Mutations in a nanobody against an ABC transporter protein

The target is a putative ABC transporter ATP-binding protein from Bacteroidota.

Target sequence: MLLKIHNATLGYPQKEVLKNVSLELHTDKTTCILGKNGAGKTTLFKSVLGILPLLKGTISLDGKNIGEWNRRQFARAVAYVPQARSLPFPFTVFDVVLFGRTAHLSVFSSPRKKDRMIAEECLEKLQITYLKDRVFTQLSGGEQQMVIVARALAQQPSFLIMDEPTSSLDFGNQLKIINQVNKLKNDSLGILMATHSPDHAFMCEADVAVIHNGMIWKQGDSKEVITEEVLKDIYDVNVKICTASAESSRKICLPVLD

Starting nanobody, numbered sequentially along the chain: QLQLVESGGGLVQAGGSLRLSCTASGVAWVMGWFRQGPGKEREFVASIIVITGKLYYVDSVKGRFTISRDNAKNTLYLQMNSLKSEDTAVYYCAAATNLLILRFDHWGKGTRVTVSS

Backbone model:
């Protein structure tokens, strides 16, 4: 499937946030969005989700404008993983994951046996079945993030939008999320992920779009777009980009410390 | 837009019972009760996942309080038995309507419950 943003202006009537945005998302590919906090990454995601109306331009899924899609069909196709936030609900992990099935239910129907099976399969896919009966609010941040990913997968989407899914996690949990992203792209899933980490884009072997100065400034393969000069321009930092090993073409980003 | 109207609060003696009602003007995925005692933060009491009927309670009310829902009347109930003075609070009906943000996003104005010794 193809999700296409064409010459879009994103934001609010009194404040344009991003202008002339063009971006293509394909199933089986990961696209990372890089940019400073406040550059417009969340505004882009709200627009793709159909929550925030475009000021100009179009967003289409398989050639059909998202405004012309049946709302339930579109809600099934595109799932969202928000920035890690505390949920105030004392629900079990299983119930939280089961909420991903509401895109397939009417307000007058109960989850069927199939919906419960899909929720369990999503927990198994992320290797968190041991959390099934735990209370979500009692979990670590990393465990909570995995449950939120499982909820999004239970929707059975074609595209998964992840808003800084690693930003509040320790190193080990960040790597667990990145490993799951790489596994999920092999399941015919298109992934759009906001991150501050060039290394996470390299680890995903992602296409990259750089938001800078209210636009998509550069885009392409991560190994070509993420350069020492680009990182200097967007983050004002000095780094050295190296290969991970002699046996790998994967790049790593090393800080230059003073 | 979703409106929640509570009723059934009042004065009751310790050991007594009250039944709170909350009528909703629309549809929610989760409904629940919270309470706020004098000088305290608002705390969770009980909730129901509307589509599954699954119930949740805070430990301090388990066995004493029962949450239920009449789907035809779109009305949430809280049956409160064996009331204690520490149950004295304003009780709020709450609803969660947004699939993307799983939080209680609609609240009633509350109904006061006073438990006398």
């Amino acid at each position: 499937m193809l999700l296409k943003i064409h010459n879009a202006t994103l934001g609010y009537p009194q404040k344009e946030v991003l202008k002339n945005v063009s971006l293509e998302l394909h199933t089986d590919k990961t696209t990372c969005i890089l940019g400073k906090n406040g550059a417009g990454k969340t505004t882009l995601f709200k627009s793709v989700l159909g929550i925030l109306p475009l000021l100009k331009g179009t967003i289409s899924l398989d050639g059909k404008n998202i405004g012309e899609w049946n709302r339930r069909q579109f809600a099934r196709a595109v799932a969202y993983v928000p920035q890690a936030r505390s949920l105030p609900f004392p629900f079990t992990v299983f119930d939280v994951v089961l909420f991903g099935r509401t895109a397939h239910l009417s307000v007058f129907s109960s989850p069927r046996k199939k919906d419960r099976m899909i929720a369990e399969e999503c927990l198994e896919k992320l290797q968190i079945t041991y959390l099934k009966d735990r209370v979500f609010t009692q979990l670590s941040g990393g465990e909570q993030q995995m449950v939120i990913v499982a909820r999004a997968l239970a929707q059975q989407p074609s595209f998964l939008i992840m808003d800084e899914p690693t930003s509040s996690l320790d190193f080990g949990n960040q790597l667990k999320i990145i490993n799951q992203v790489n596994k999920l792209k092999n399941d015919s899933l298109g992934i759009l992920m906001a991150t501050h980490s060039p290394d996470h884009a390299f680890m995903c072997e992602a296409d990259v779009a750089v938001i800078h100065n209210g636009m998509i400034w550069k885009q392409g393969d991560s190994k070509e777009v993420i350069t020492e000069e680009v990182l200097k321009d967007i983050y004002d930092v000095n780094v050295k980009i190296c290969t991970a090993s002699a046996e790998s073409s994967r790049k790593i980003c090393l800080p230059v410390l003073d | 837009q979703l409106q929640l109207v509570e009723s059934g609060g009042g004065l009751v003696q310790a050991g007594g019972s009250l039944r709170l009602s909350c009528t909703a003007s629309g549809v929610a995925w989760v409904m629940g009760w919270f309470r706020q005692g004098p000088g305290k933060e608002r705390e969770f009491v009980a909730s129901i996942i509307v589509i599954t009927g699954k119930l949740y309670y805070v430990d301090s009310v388990k066995g004493r309080f029962t949450i239920s829902r009449d789907n035809a009347k779109n009305t949430l109930y809280l049956q409160m038995n064996s009331l204690k003075s520490e149950d004295t609070a304003v009780y709020y009906c709450a609803a969660a309507t947004n699939l993307l943000i799983l939080r209680f996003d609609h609240w009633g104005k509350g109904t006061r419950v006073t438990v006398s010794s």

All structures and binding effects described here are computed predictions, not measurements.

1. What happens when the nanobody takes the mutation Ile49Arg? Prediction: It is expected to be a much weaker binder. Ile49 rests against the target's Phe91, Asp95 and Phe99, whereas the arginine variant has no reliable bound structure. Arginine could in principle pair with Asp95, but fitting a long, charged side chain beside two aromatic rings probably costs too much. Ile49 stays.

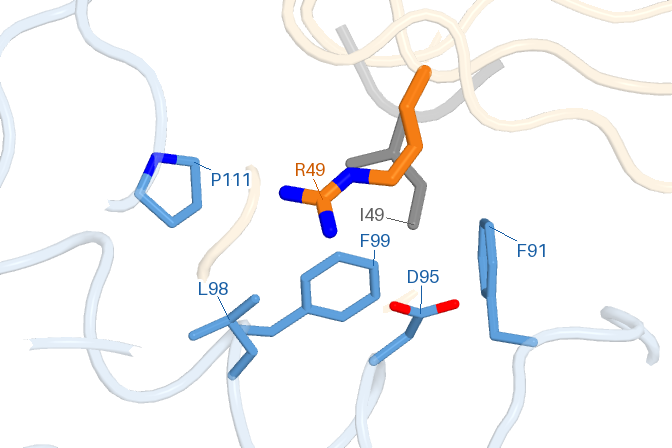
Ile49Arg, with the old side chain in gray, the new one in orange, and target residues including Phe91, Asp95 and Phe99 in blue. Dashes in these pictures mark polar contacts in a single prediction; only those that persist from model to model count as bonds in the text.

2. How does Tyr56Leu affect binding? Prediction: It is computed to be unfavorable. Tyr56 lies against the target's Pro90 and Phe91, and hydrogen-bonds to Asp95 and the backbone of Thr92. The variant cannot be placed with confidence. Leucine is hydrophobic but has neither ring nor hydroxyl, which suggests that this site rewards packing and hydrogen bonding together. Tyr56 is retained.

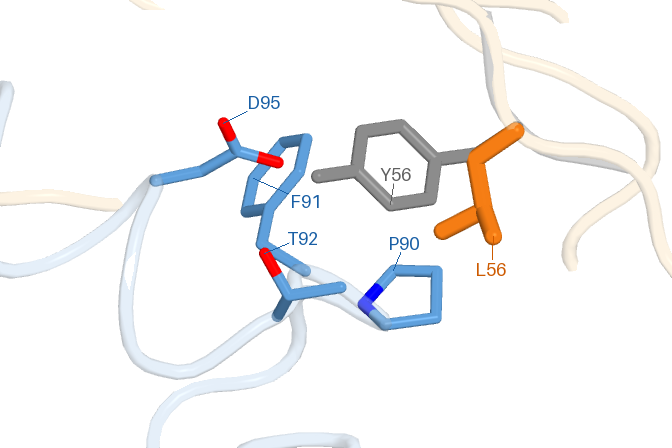
Tyr56Leu, overlaid on the earlier pose, with target Pro90, Phe91, Thr92 and Asp95.

3. What does Leu99Asp do? Prediction: This mutation is predicted to weaken binding and is dropped. The nanobody's Leu99 touches Thr102 on a target helix, and no dependable pose emerges with aspartate. A short, charged side chain that prefers water is probably a poor substitute in that contact.

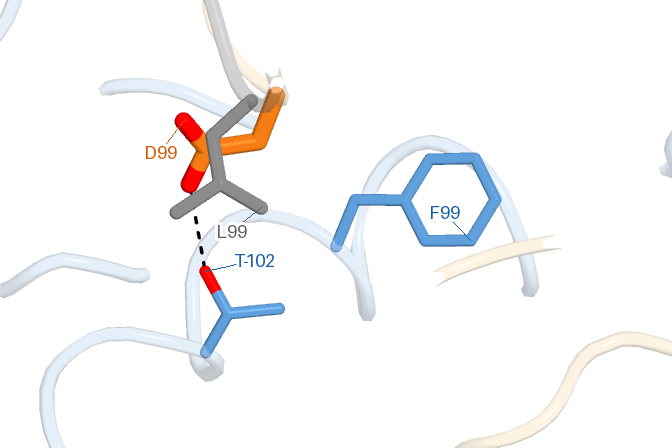
Leu99Asp beside target Phe99 and Thr102.

4. How does the nanobody respond to Leu102Arg? Prediction: Binding is predicted to weaken greatly. Leu102 sits against the target's Leu87 and Phe99, nonpolar side chains that cannot repay a charge for the water it sheds. That is the likely difficulty, although the variant's placement is too uncertain to confirm it. The starting sequence remains the working design.

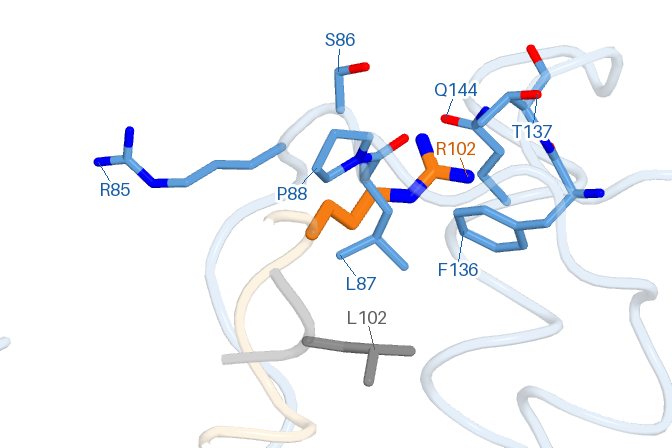
Leu102Arg, overlaid on the earlier pose, near target Arg85, Leu87, Pro88 and Phe136.

5. And Leu102Met, at the same position? Prediction: This mutation is computed to be favorable and enters the working design. Where leucine meets the target's Leu87 and Phe99, methionine reaches Val96, Phe136 and Arg151. Nearby, the nanobody's Leu99 gains a backbone hydrogen bond to target Arg151, while its Leu100 loses contact with target Ile51. A flexible side chain seems to suit this largely hydrophobic site, provided it is nonpolar.

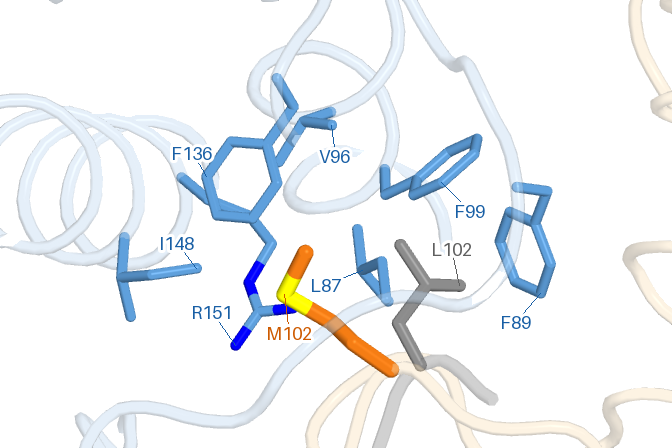
Leu102Met among target Leu87, Val96, Phe99, Phe136 and Arg151.

6. What follows from Leu99Pro? Prediction: The variant is expected to be a weaker binder. In the working design, Leu99 contacts target Phe99 and makes the backbone hydrogen bond to Arg151. Proline instead touches target Thr102, and the nanobody's Met102 loses target Phe136. Proline's ring may restrict the loop, and like aspartate it lacks leucine's hydrophobic reach. Leu99 stays.

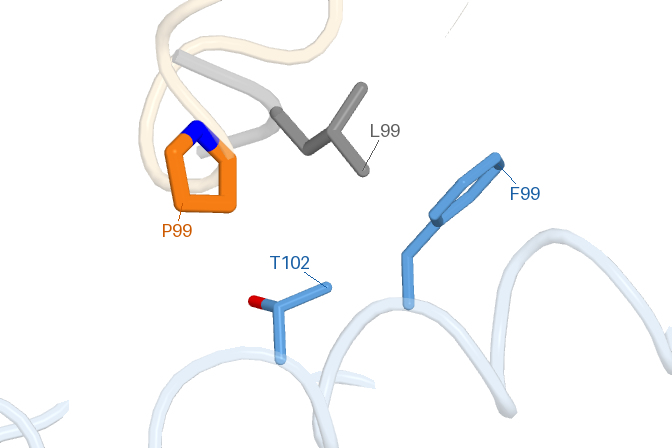
Leu99Pro with target Phe99 and Thr102.

7. What is the effect of Ile49Val? Prediction: It is predicted to weaken binding. Valine preserves the contacts with the target's Phe91 and Phe99 but, being one carbon smaller, no longer reaches Asp95. Together with step 1, this suggests a space that favors a nonpolar side chain of isoleucine's size. The working design is unchanged.

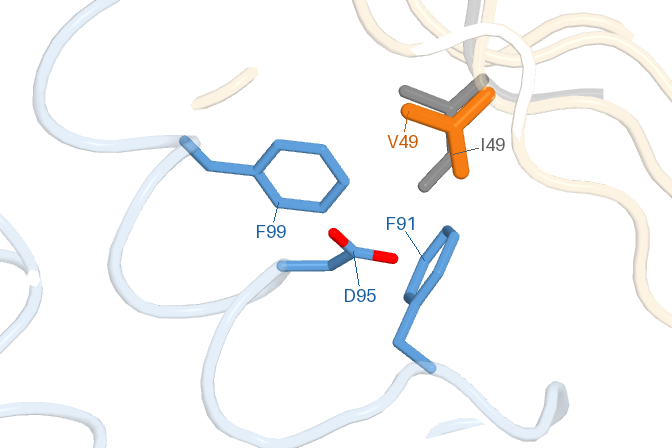
Ile49Val next to target Phe91, Asp95 and Phe99.

8. How does Val27Ser fare? Prediction: The mutation is computed to be unfavorable and is set aside. Both residues touch Val107 in a target loop, and the nanobody's Trp29 even gains a contact with target Leu105. The kind of contact probably matters here: small, polar serine offers Val107 less hydrophobic surface than valine does.

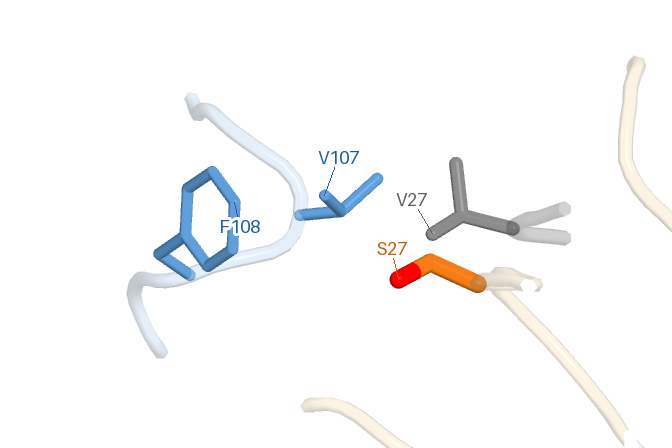
Val27Ser beside target Val107 and Phe108.

9. What comes of adding a hydroxyl through Phe104Tyr? Prediction: Weaker binding is expected, so Phe104 remains. Either ring lies against the target's Phe89, and the contacts do not account for the difference. One possibility is that the hydroxyl is partly shielded from water without finding a partner.

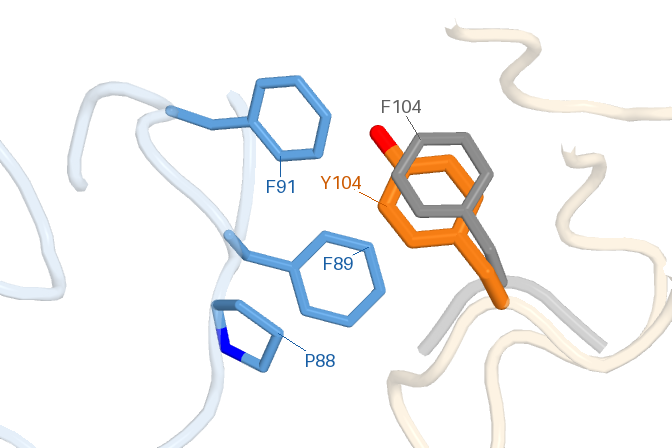
Phe104Tyr with target Pro88, Phe89 and Phe91.

10. What does the nanobody mutation Ile51Ser change? Prediction: It is predicted to strengthen binding and joins Met102 in the working design. Serine keeps the backbone hydrogen bond to target Ser110 but gives up isoleucine's contact with Pro111. The nanobody's Trp29 gains target Leu105, and its Leu100 gains target Gly100 and Ala103. Meanwhile, its Thr52 leaves target Pro111, and its Leu99 loses the hydrogen bond to target Arg151. A smaller residue may let the neighboring loops settle into a better overall fit.

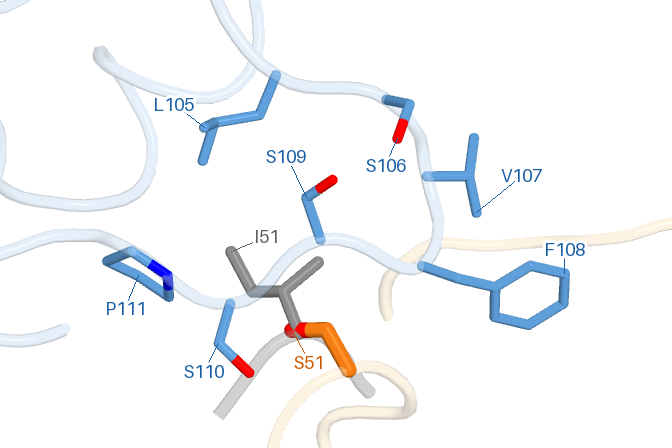
Ile51Ser along the target loop from Leu105 to Pro111, including Ser110.

11. Where does Arg103Leu lead? Prediction: It is computed to be unfavorable. Arg103 only grazes the target's Phe89, and leucine does no more than brush Leu87 and Phe89, yet the nanobody shifts. Its Trp29 trades target Leu105 and Ser106 for Phe99, its Val27 loses target Phe108, and its Thr52 and Leu99 gain target Pro111 and Arg72, respectively. Arg103 may therefore act indirectly, by supporting the loop's position, and it is kept.

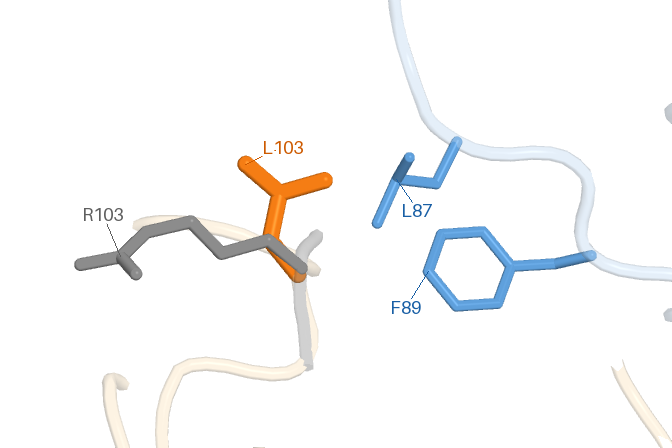
Arg103Leu near target Leu87 and Phe89.

12. What if Ser51Gly removes that side chain altogether? Prediction: Binding is expected to stay about the same. The backbone hydrogen bond to target Ser110 persists with glycine. The gain in step 10 therefore probably comes from shedding isoleucine's bulk, with little owed to serine's hydroxyl. The working design keeps Ser51.

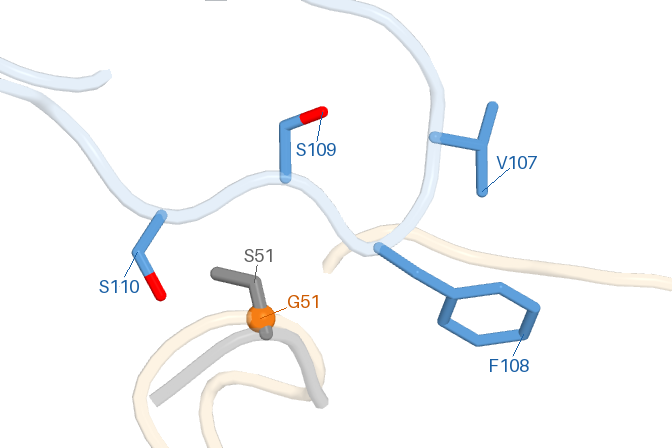
Ser51Gly beside target Val107, Phe108, Ser109 and Ser110.

13. How does Val30Lys compare with the working design? Prediction: It is expected to be a far weaker binder. Val30 touches the target's Phe91, while the lysine variant yields no trustworthy pose. A long, charged side chain probably cannot be accommodated where compact valine meets the aromatic ring. Val30 stays.

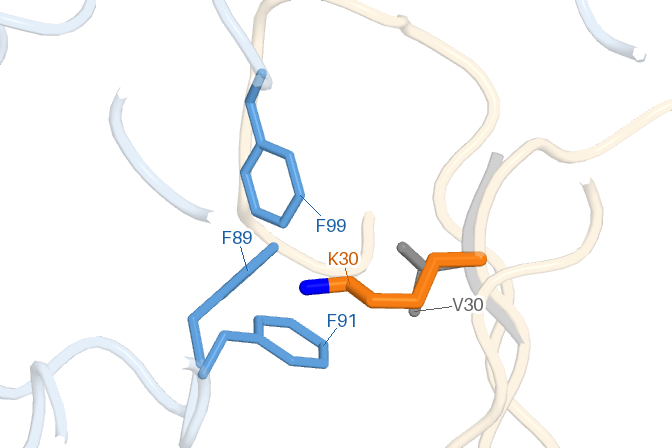
Val30Lys, overlaid on the earlier pose, with target Phe89, Phe91 and Phe99.

14. What about Thr52Glu? Prediction: This mutation is predicted to strengthen binding and is carried forward. Thr52 scarcely reaches the target's Pro111, whereas glutamate rests against it and forms a salt bridge with target Arg116. The new carboxylate also comes near the like-charged target Asp95, and the nanobody's Phe104 loses contact with target Pro88. The salt bridge and added packing appear to outweigh those costs.

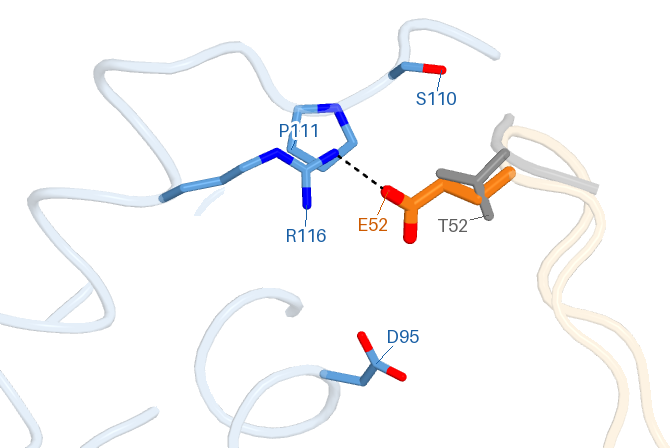
Thr52Glu with target Asp95, Ser110, Pro111 and Arg116.

15. With Met102, Ser51 and Glu52 in place, what does Ile49Arg do now? Prediction: It is again computed to be strongly unfavorable and is rejected. Ile49 still contacts the target's Phe91, Asp95 and Phe99, and arginine again leaves the binding pose uncertain. The intervening mutations apparently do little to make this aromatic site accept a bulky charge.

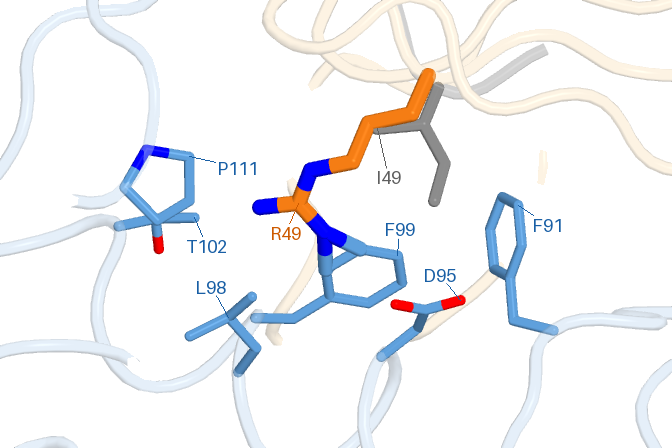
Ile49Arg among target Phe91, Asp95, Leu98, Phe99 and Thr102.

The best design in the series combines Ile51Ser, Thr52Glu and Leu102Met. It is expected to be a much stronger binder than the starting nanobody, and its interface is predicted with moderate confidence.

Final sequence: QLQLVESGGGLVQAGGSLRLSCTASGVAWVMGWFRQGPGKEREFVASIIVSEGKLYYVDSVKGRFTISRDNAKNTLYLQMNSLKSEDTAVYYCAAATNLLIMRFDHWGKGTRVTVSS

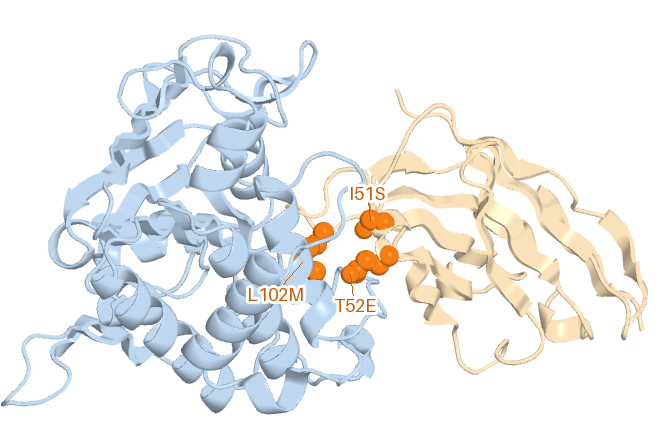
The whole final complex, with the target in pale blue, the nanobody in pale orange, and side chains that differ from the start as orange spheres.

What, then, does this target want from a binder? The predictions favor a mainly hydrophobic face over the target's Phe89, Phe91 and Phe99, supplied by the nanobody's Val30, Ile49, Leu99 and Phe104. At nanobody position 102 they favor flexible, nonpolar methionine, which in the final model contacts target Leu87, Val96, Ile148 and Arg151. The nanobody's Val27 and Trp29 extend this face to the target loop around Val107, and its Leu100 meets target Gly100 and Ala103.

Polar groups are favored where they have partners. The nanobody's Tyr56 hydrogen-bonds to target Asp95, its Lys54 forms a salt bridge with the same residue, and its Glu52 pairs with target Arg116. Nanobody position 51 does best with a small residue, serine or glycine, that keeps the backbone hydrogen bond to target Ser110. The roles of Trp29, Lys54 and Leu100 rest on modelled contacts alone, since no step mutates them.

The predictions argue most strongly against long, positively charged side chains at nanobody positions 30, 49 and 102. They also disfavor serine at 27, valine at 49, leucine at 56, aspartate or proline at 99, tyrosine at 104, and leucine at 103, even though that position hardly meets the target.